# Side-chain choices in a minibinder interface

The target is Activator of Hsp90 ATPase homologue 1/2-like C-terminal domain-containing protein.

Target sequence: MIAEIRKLTDGYIVKFERQFPYTAEEVWSVLTENSKLKKWMPNLQIESLKTAGIIKFDMMGGSFINIDILECQLNSVLEFTWDKDRVRFEIHNEENGTLLLLKEYIHELTDHTPRDVAGWHICLNLFSFVLEGEEKEFSKDEWQQWFEIYKDKIHEVRG

Starting binder sequence: KLKEEAEKERKDILEIVKENKNNEKFKRAIAKYLAFFYHFSKELEKATTEKFYKYFLDFLQSVKKYAEDFLKNQ

Modelled complex:
């Protein structure tokens, strides 16, 4: 499902919505257990899963940085810093499953923003495969297609 | 040719990151540009189209330019 992108008073929000026939606990496990997390976002490793905790980011050059967890509520919320921006996952119980929200709060749009948004889109697709127990790989063709779509959406919002 | 250029740019970026492993400001600034880089790097080792290599090369060149500009202005 395509992300909603809106201008705010002090920046922009990119919001993805994904509905799953799984429990909040199952969705949370894919978000927060390192063995599952690495399948859809391999640069990240949770070191301390709590508010004011730490996610390690693998720089792939022999070093890491610490990403600060801004909010952690079991089975419900994980929010962390993303350079000058923020990424927030929310899990909402529904009658027949769960709704996962991914919200990225962006201070400034850059030429990289469409690639970043397309990247999150594809990572959420991989997230779905992990929930389903499927061994599917990153789709490079889809990423290029979503990059073009999000480039156009961001151009329309930029103003 | 595009594959070879993409592989070179990838290596250049990783070397820049390695050479600056103690530069915390640089690492924090570049991290989100590397976030999906791992996925793309794995795809270089597989057969793919010239269209994707062009797209991937453009991505790598923008990351490398950002990294180099940041270091010049630091």
């Amino acid at each position: 499902m395509i992300a909603e992108i809106r201008k705010l008073t002090d920046g922009y929000i990119v919001k993805f919505e994904r509905q799953f026939p799984y429990t909040a606990e199952e969705v949370w496990s894919v978000l927060t257990e390192n063995s599952k997390l690495k399948k859809w976002m391999p640069n990240l490793q949770i070191e301390s899963l709590k508010t004011a905790g730490i996610i390690k980011f693998d720089m792939m050059g022999g070093s890491f940085i610490n990403i600060d967890i801004l909010e952690c509520q079991l089975n419900s919320v994980l929010e962390f810093t993303w350079d000058k921006d923020r990424v927030r996952f929310e899990i909402h119980n529904e009658e027949n499953g769960t709704l996962l929200l991914l919200k990225e709060y962006i201070h400034e749009l850059t030429d990289h923003t469409p690639r970043d948004v397309a990247g999150w889109h594809i990572c959420l697709n991989l997230f779905s495969f992990v929930l389903e127990g499927e061994e599917k790989e990153f789709s490079k063709d889809e990423w290029q297609q979503w990059f073009e779509i999000y480039k156009d959406k961001i151009h329309e919002v930029r103003g | 040719k595009l594959k070879e250029e993409a592989e070179k740019e990838r290596k250049d970026i990783l070397e820049i990151v390695k050479e600056n492993k103690n530069n915390e400001k640089f690492k924090r600034a570049i991290a989100k540009y590397l976030a999906f880089f791992y996925h793309f790097s794995k795809e270089l080792e597989k057969a793919t189209t010239e269209k994707f290599y062009k797209y991937f090369l453009d991505f790598l060149q923008s990351v490398k330019k950002y990294a180099e500009d940041f270091l010049k202005n630091q």

Nothing here is measured in a lab: the structures and the effect of every mutation are computed predictions.

## Helices 2 and 3 against the target's C-terminal region

Q: Step 1 makes F52D+F56I in binder helix 3. What happens?

A: Predicted binding is far stronger, and this becomes the baseline. F52 only rests against target K140, whereas D52 adds a salt bridge to it, despite the nearby negative charge of target D141. I56 grazes the same lysine, and binder D58 and S62 gain contacts with target R115. Charge pairing is a plausible cause, though neither mutation is tested alone.

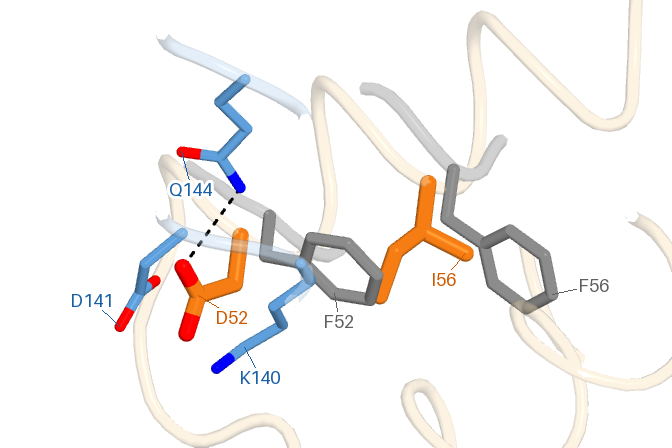
F52D+F56I, with old side chains gray, new ones orange, and target K140, D141 and Q144 blue. The close-ups each come from a single predicted structure, whose polar contacts are dashed; the text follows the consensus of the predictions, so the two can differ.

Q: How does A29S+F36Y fare in step 2?

A: The calculation disfavors it, so it is dropped. On helix 2, F36 fits against target D116, G119, W120 and C123; tyrosine keeps only the glycine and cysteine. Position 29 hardly changes its contact, suggesting that the added hydroxyl at 36 suits this largely nonpolar pocket poorly.

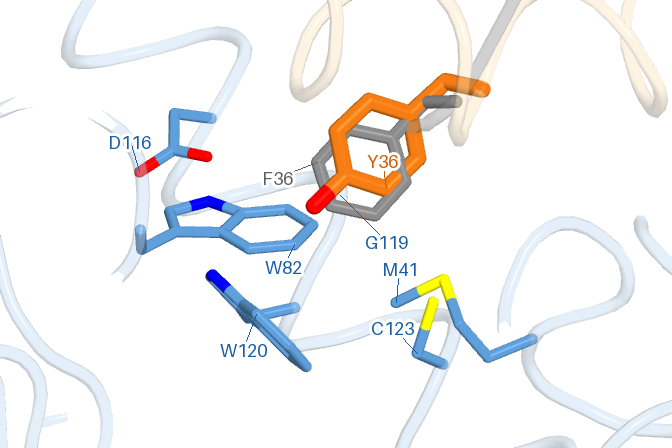
F36Y among target D116, G119, W120 and C123.

Q: What does Y55D do in step 3?

A: Predicted binding is about the same, and the baseline stays. Y55 lies against target W143, Q144 and F147 and hydrogen bonds to target E148. Aspartate exchanges all this for a salt bridge to target K140, apparently an even trade.

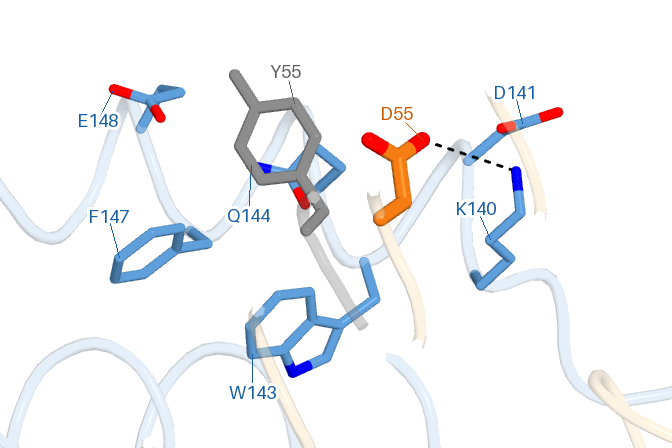
Y55D near target K140, W143, Q144 and F147.

Q: Step 4 tries H39L+D52E. What follows?

A: The pair is expected to hurt and is set aside. E52 preserves the bridge to target K140, but L39 loses histidine's contact with target P42 and its hydrogen bond to the target W40 backbone. Leucine's side chain cannot form that bond, making it the likelier cause.

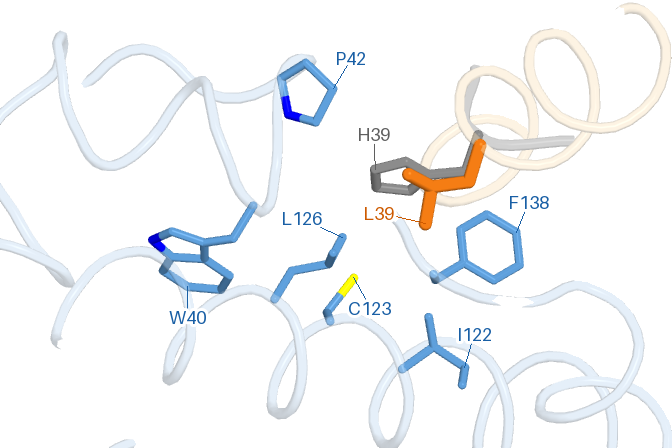
H39L beside target W40, P42 and F138.

## Along helix 2 and at the end of helix 3

Q: What is the effect of L34Y+E43N in step 5?

A: It is computed to be unfavorable and is not kept. Y34 retains leucine's contacts with target F57 and M59 and adds a hydrogen bond to the latter's backbone. N43 removes a like charge near target E137 and bonds to the backbone of target F138 and K140. These apparent gains leave the result unexplained.

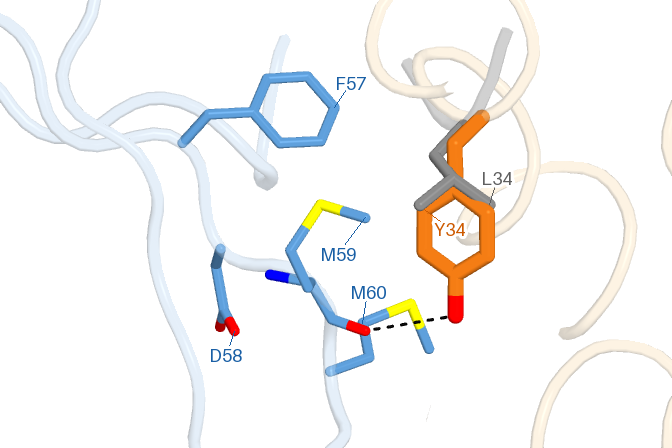
L34Y with target F57, M59 and M60.

Q: How does step 6, A29V+K32L, compare with the baseline?

A: It is expected to be a much weaker binder and is discarded. L32 still touches target W82 but cannot replace lysine's salt bridge to target D85. Position 29 remains peripheral, so the missing charge probably matters, although binder H39 and S62 also lose hydrogen bonds.

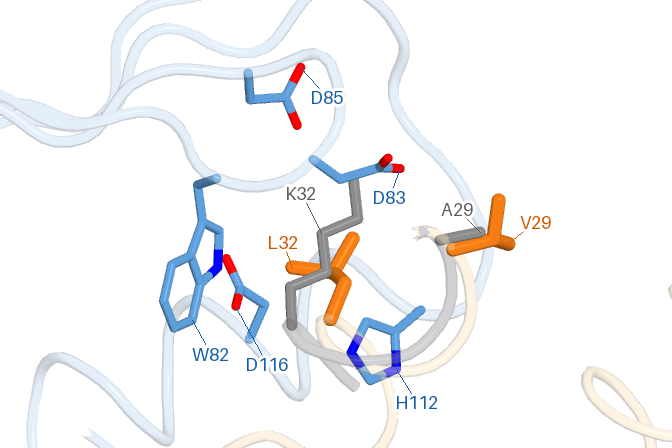
A29V+K32L near target W82, D83 and D85.

Q: What comes of E24W+E43D in step 7?

A: Predicted binding is far weaker, and both glutamates stay. E24 grazes target I65, while W24 finds no stable partner. The shorter D43 loses target F138 yet remains near the like charge of target E137. Binder H39 also loses its hydrogen bond, and either mutation could be responsible.

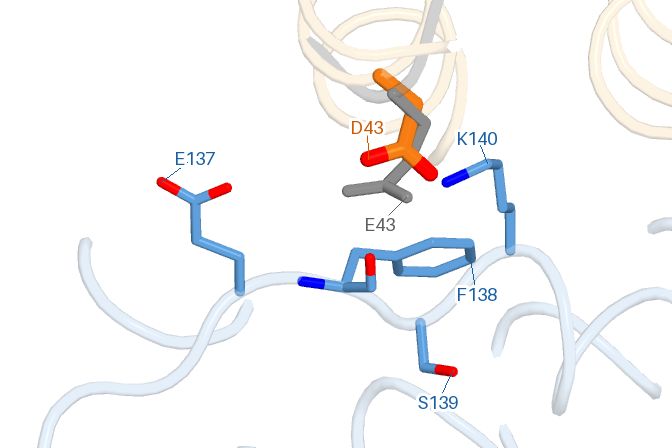
E43D beside target E137, F138 and K140.

Q: Step 8 introduces R28K+Y66V. What is the result?

A: The calculation shows little difference, so the baseline holds. K28 keeps the charge but loses arginine's hydrogen bond to the target N66 backbone, suggesting that this bond is dispensable. Neither tyrosine nor valine at 66 engages the target steadily.

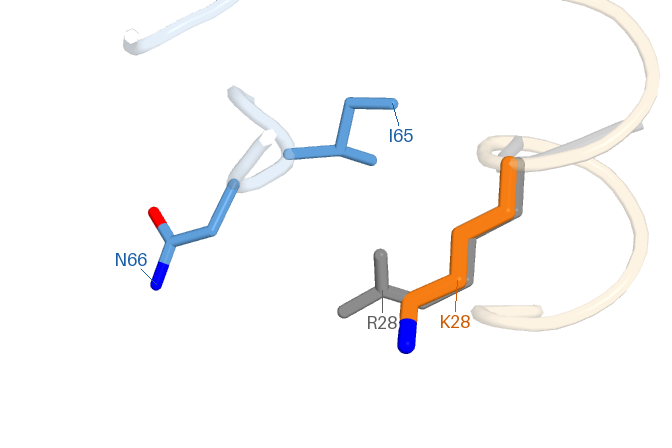
R28K with target I65 and N66.

Q: And A29H+Y66I in step 9?

A: The pair is favored by the calculation and joins the baseline. Where alanine only brushes target D83, H29 hydrogen bonds to it. I66, a carbon larger than the valine just tried, reaches target H112. Either new contact could account for the gain.

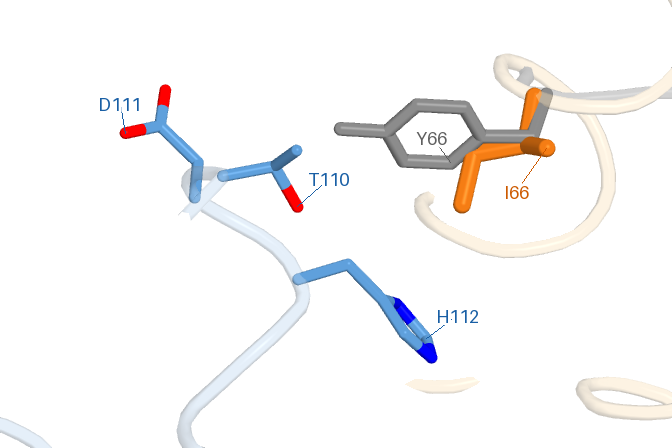
Y66I near target T110, D111 and H112.

Q: What does L34V change in step 10?

A: Predicted binding is essentially unchanged, and L34 stays. Valine keeps target F57 and M59 and adds target M60. This nonpolar patch seems to accept either aliphatic side chain.

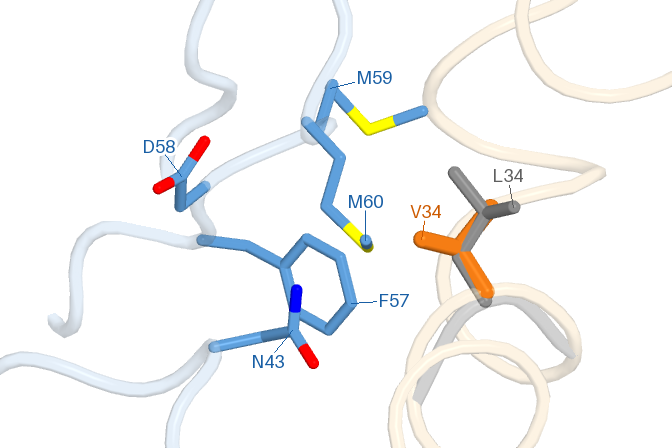
L34V beside target F57, M59 and M60.

Q: How does H39V+K51H perform in step 11?

A: It is expected to be a weaker binder and is dropped. H51 turns a faint contact with target Q144 into a hydrogen bond, but V39 loses target P42 and the bond to the target W40 backbone. As in step 4, a purely nonpolar side chain appears to be a poor substitute for H39.

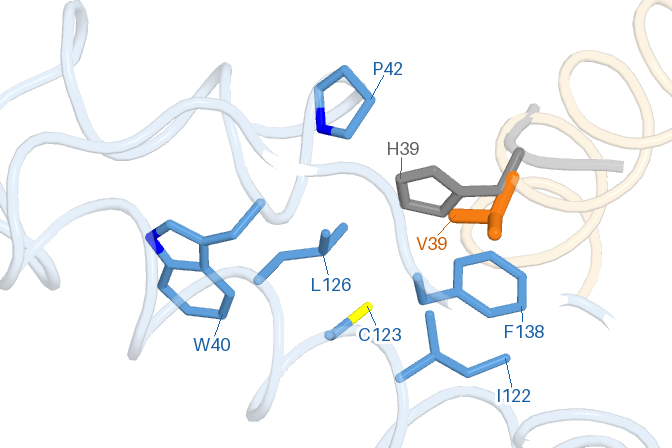
H39V with target W40, P42 and F138.

## The faces meeting target M60, R115 and W143

Q: Step 12 makes Y55I alone. What happens?

A: It is expected to help and is carried forward. Isoleucine gives up target F147 and E148, keeps target W143 and Q144, and adds target K140, which now also forms a salt bridge with binder E43. Unlike either tyrosine or aspartate, it touches both the lysine and the tryptophan, which may explain its advantage.

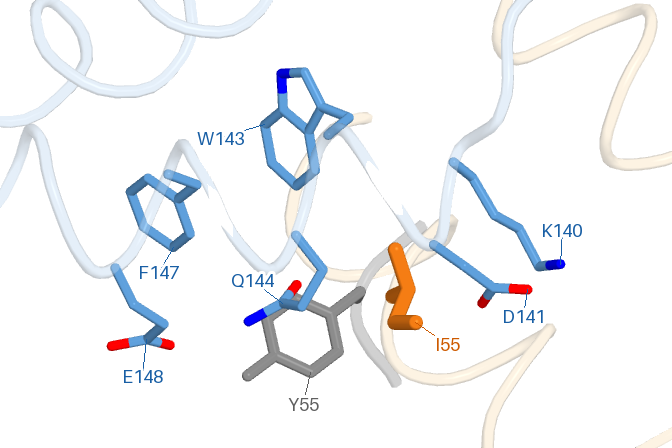
Y55I among target K140, W143, Q144 and F147.

Q: What about I30M+Y38M in step 13?

A: The pair is computed to be neutral and is not adopted. Position 30 only skims target M59 either way. M38 preserves tyrosine's contacts with target P42 and M60 and adds target N43, so a ring seems unnecessary here.

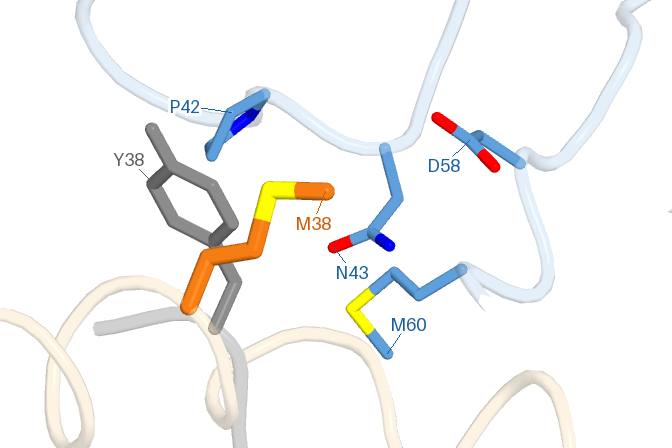
Y38M near target P42, N43 and M60.

Q: How does step 14, I56K+S62Y, turn out?

A: The calculation strongly disfavors it, leaving the baseline in place. K56 puts a positive charge against target K140. Y62 still meets target H112 and R115, but with far more bulk than serine. Binder H29 and K32 lose their respective bonds to target D83 and D85, with K32 switching to the former. Charge, bulk or both may be unsettling the fit.

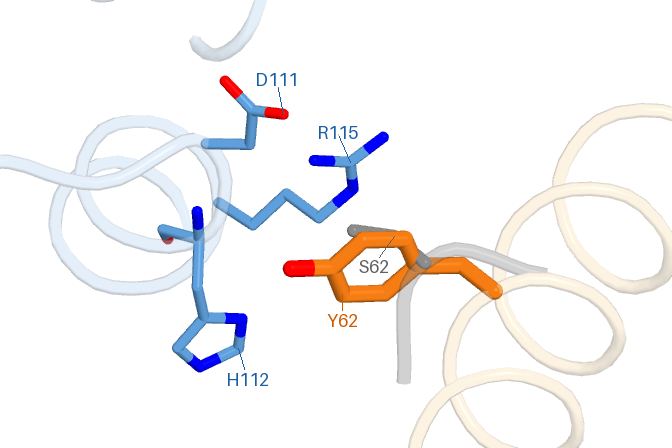
S62Y beside target H112 and R115.

Q: What does F37K+F59S do in step 15?

A: Predicted binding is much weaker, and both phenylalanines stay. K37 loses the ring's contact with target M60. S59 replaces packing against target H112, R115 and W143 with a hydrogen bond to the arginine. Lost nonpolar contact at either site may contribute.

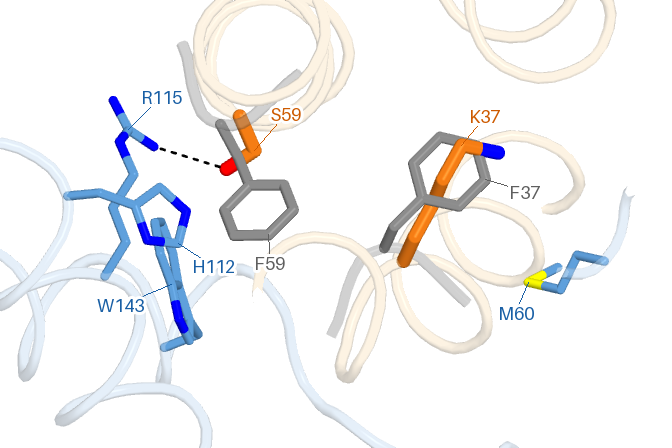
F37K+F59S with target M60, H112, R115 and W143.

Q: Step 16 tries Y38L+F59D. What follows?

A: Predicted binding hardly moves, so the baseline remains. L38 keeps target P42 and M60. D59 loses target H112 but retains target W143 and forms a salt bridge with target R115. That charge pair may compensate for the ring as serine cannot, or F37K may have driven the loss in step 15.

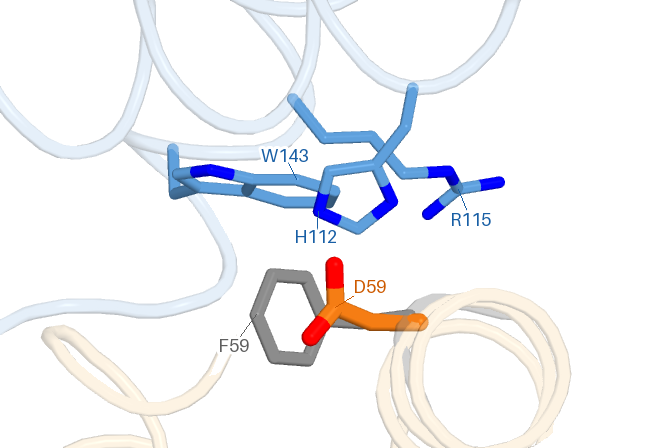
F59D near target H112, R115 and W143.

Q: What is the effect of Y38K in step 17?

A: It is computed to make little difference and is not kept. Lysine's long chain maintains contact with target P42 and M60, while its tip pairs with target D58. The salt bridge brings no net gain, perhaps because charged groups must shed water to form one.

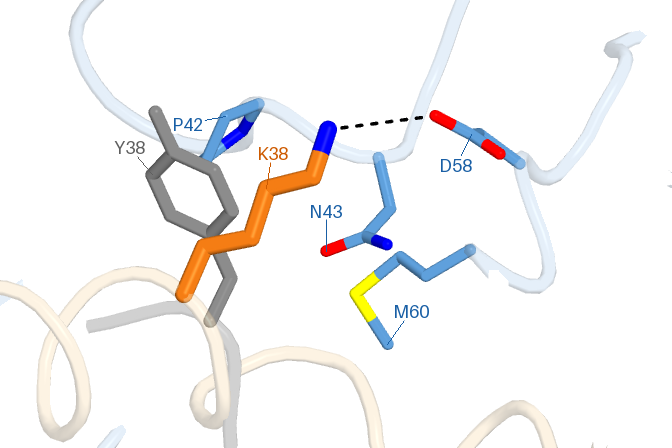
Y38K beside target P42, D58 and M60.

## Around the target's E137–K140 loop

Q: How does E43R+I56M fare in step 18?

A: It is computed to be unfavorable and is set aside. R43 gains a bridge to target E137 but replaces glutamate's attraction to target K140 with a like charge. M56 still touches that lysine, while binder I55 no longer does. The charge reversal is the likelier cause, though it is not isolated.

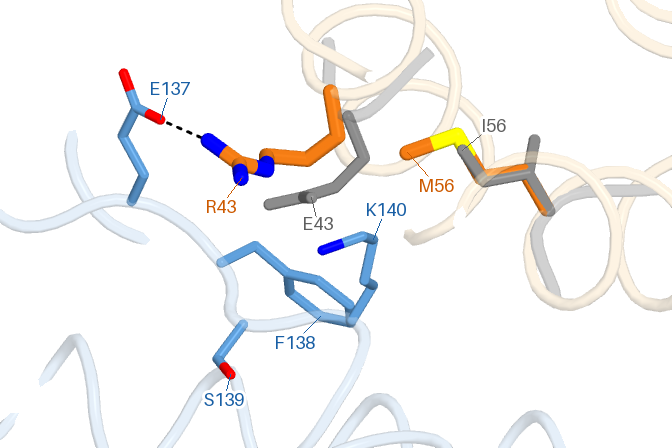
E43R+I56M with target E137, F138 and K140.

Q: What comes of V17S+F40G in step 19?

A: The pair is expected to hurt and is dropped. On helix 1, S17 trades packing against target M59 for a hydrogen bond to its backbone. G40 removes the ring lying against target F138 and W143, and binder E43 and I55 lose contacts too. A gap in the packing, along with glycine's tendency to loosen helices, could explain this.

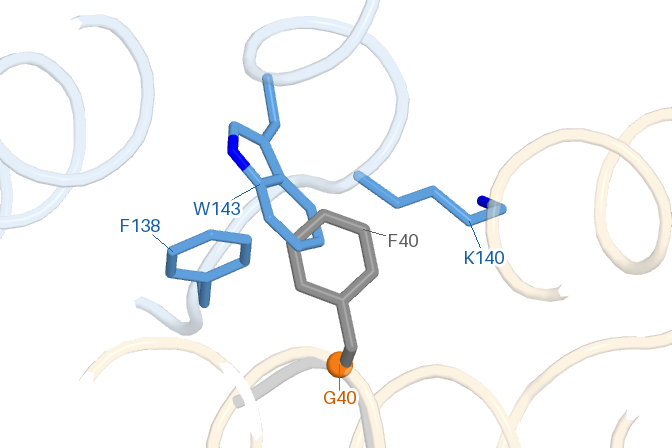
F40G near target F138, K140 and W143.

## The whole interface

The best design in the series carries F52D+F56I, A29H+Y66I and Y55I. It is expected to be a far stronger binder than the start, and its interface is predicted with confidence.

Final sequence: KLKEEAEKERKDILEIVKENKNNEKFKRHIAKYLAFFYHFSKELEKATTEKDYKIILDFLQSVKKIAEDFLKNQ

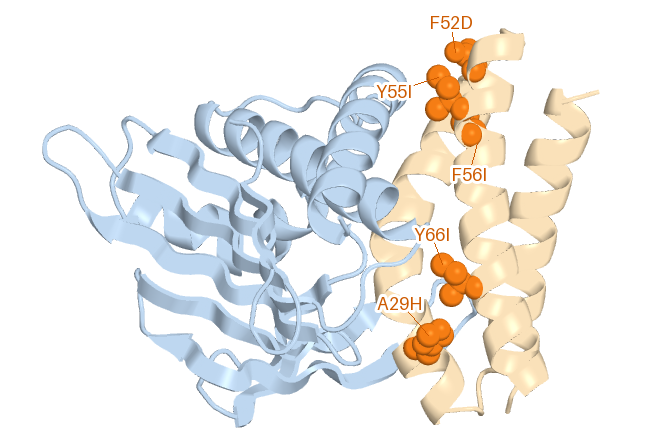
The final complex, with the target pale blue, the binder pale orange and side chains that differ from the start as orange spheres.

The predictions favor a nonpolar face on binder helix 2, with F36 against target G119, W120 and C123, F37 on target M60, and F40 on target F138 and W143. Around it, they favor H39 bonding to the target W40 backbone, K32 pairing with target D85, and possibly H29 reaching target D83.

Near target K140, they favor acidic E43 and D52 alongside aliphatic I55 and I56. Further along helix 3, target R115 accepts phenylalanine or aspartate at binder position 59, while a small S62 and a nonpolar I66 meet target H112. Binder position 38 tolerates varied side chains, and 34 takes leucine or valine.

The calculation disfavors designs with aliphatic residues at binder positions 32 or 39, tyrosine at 34, 36 or 62, lysine at 37, glycine at 40, replacements for E43, or positive charge beside target K140. All of these cautions come from paired mutations, so each is an inference about the individual residue.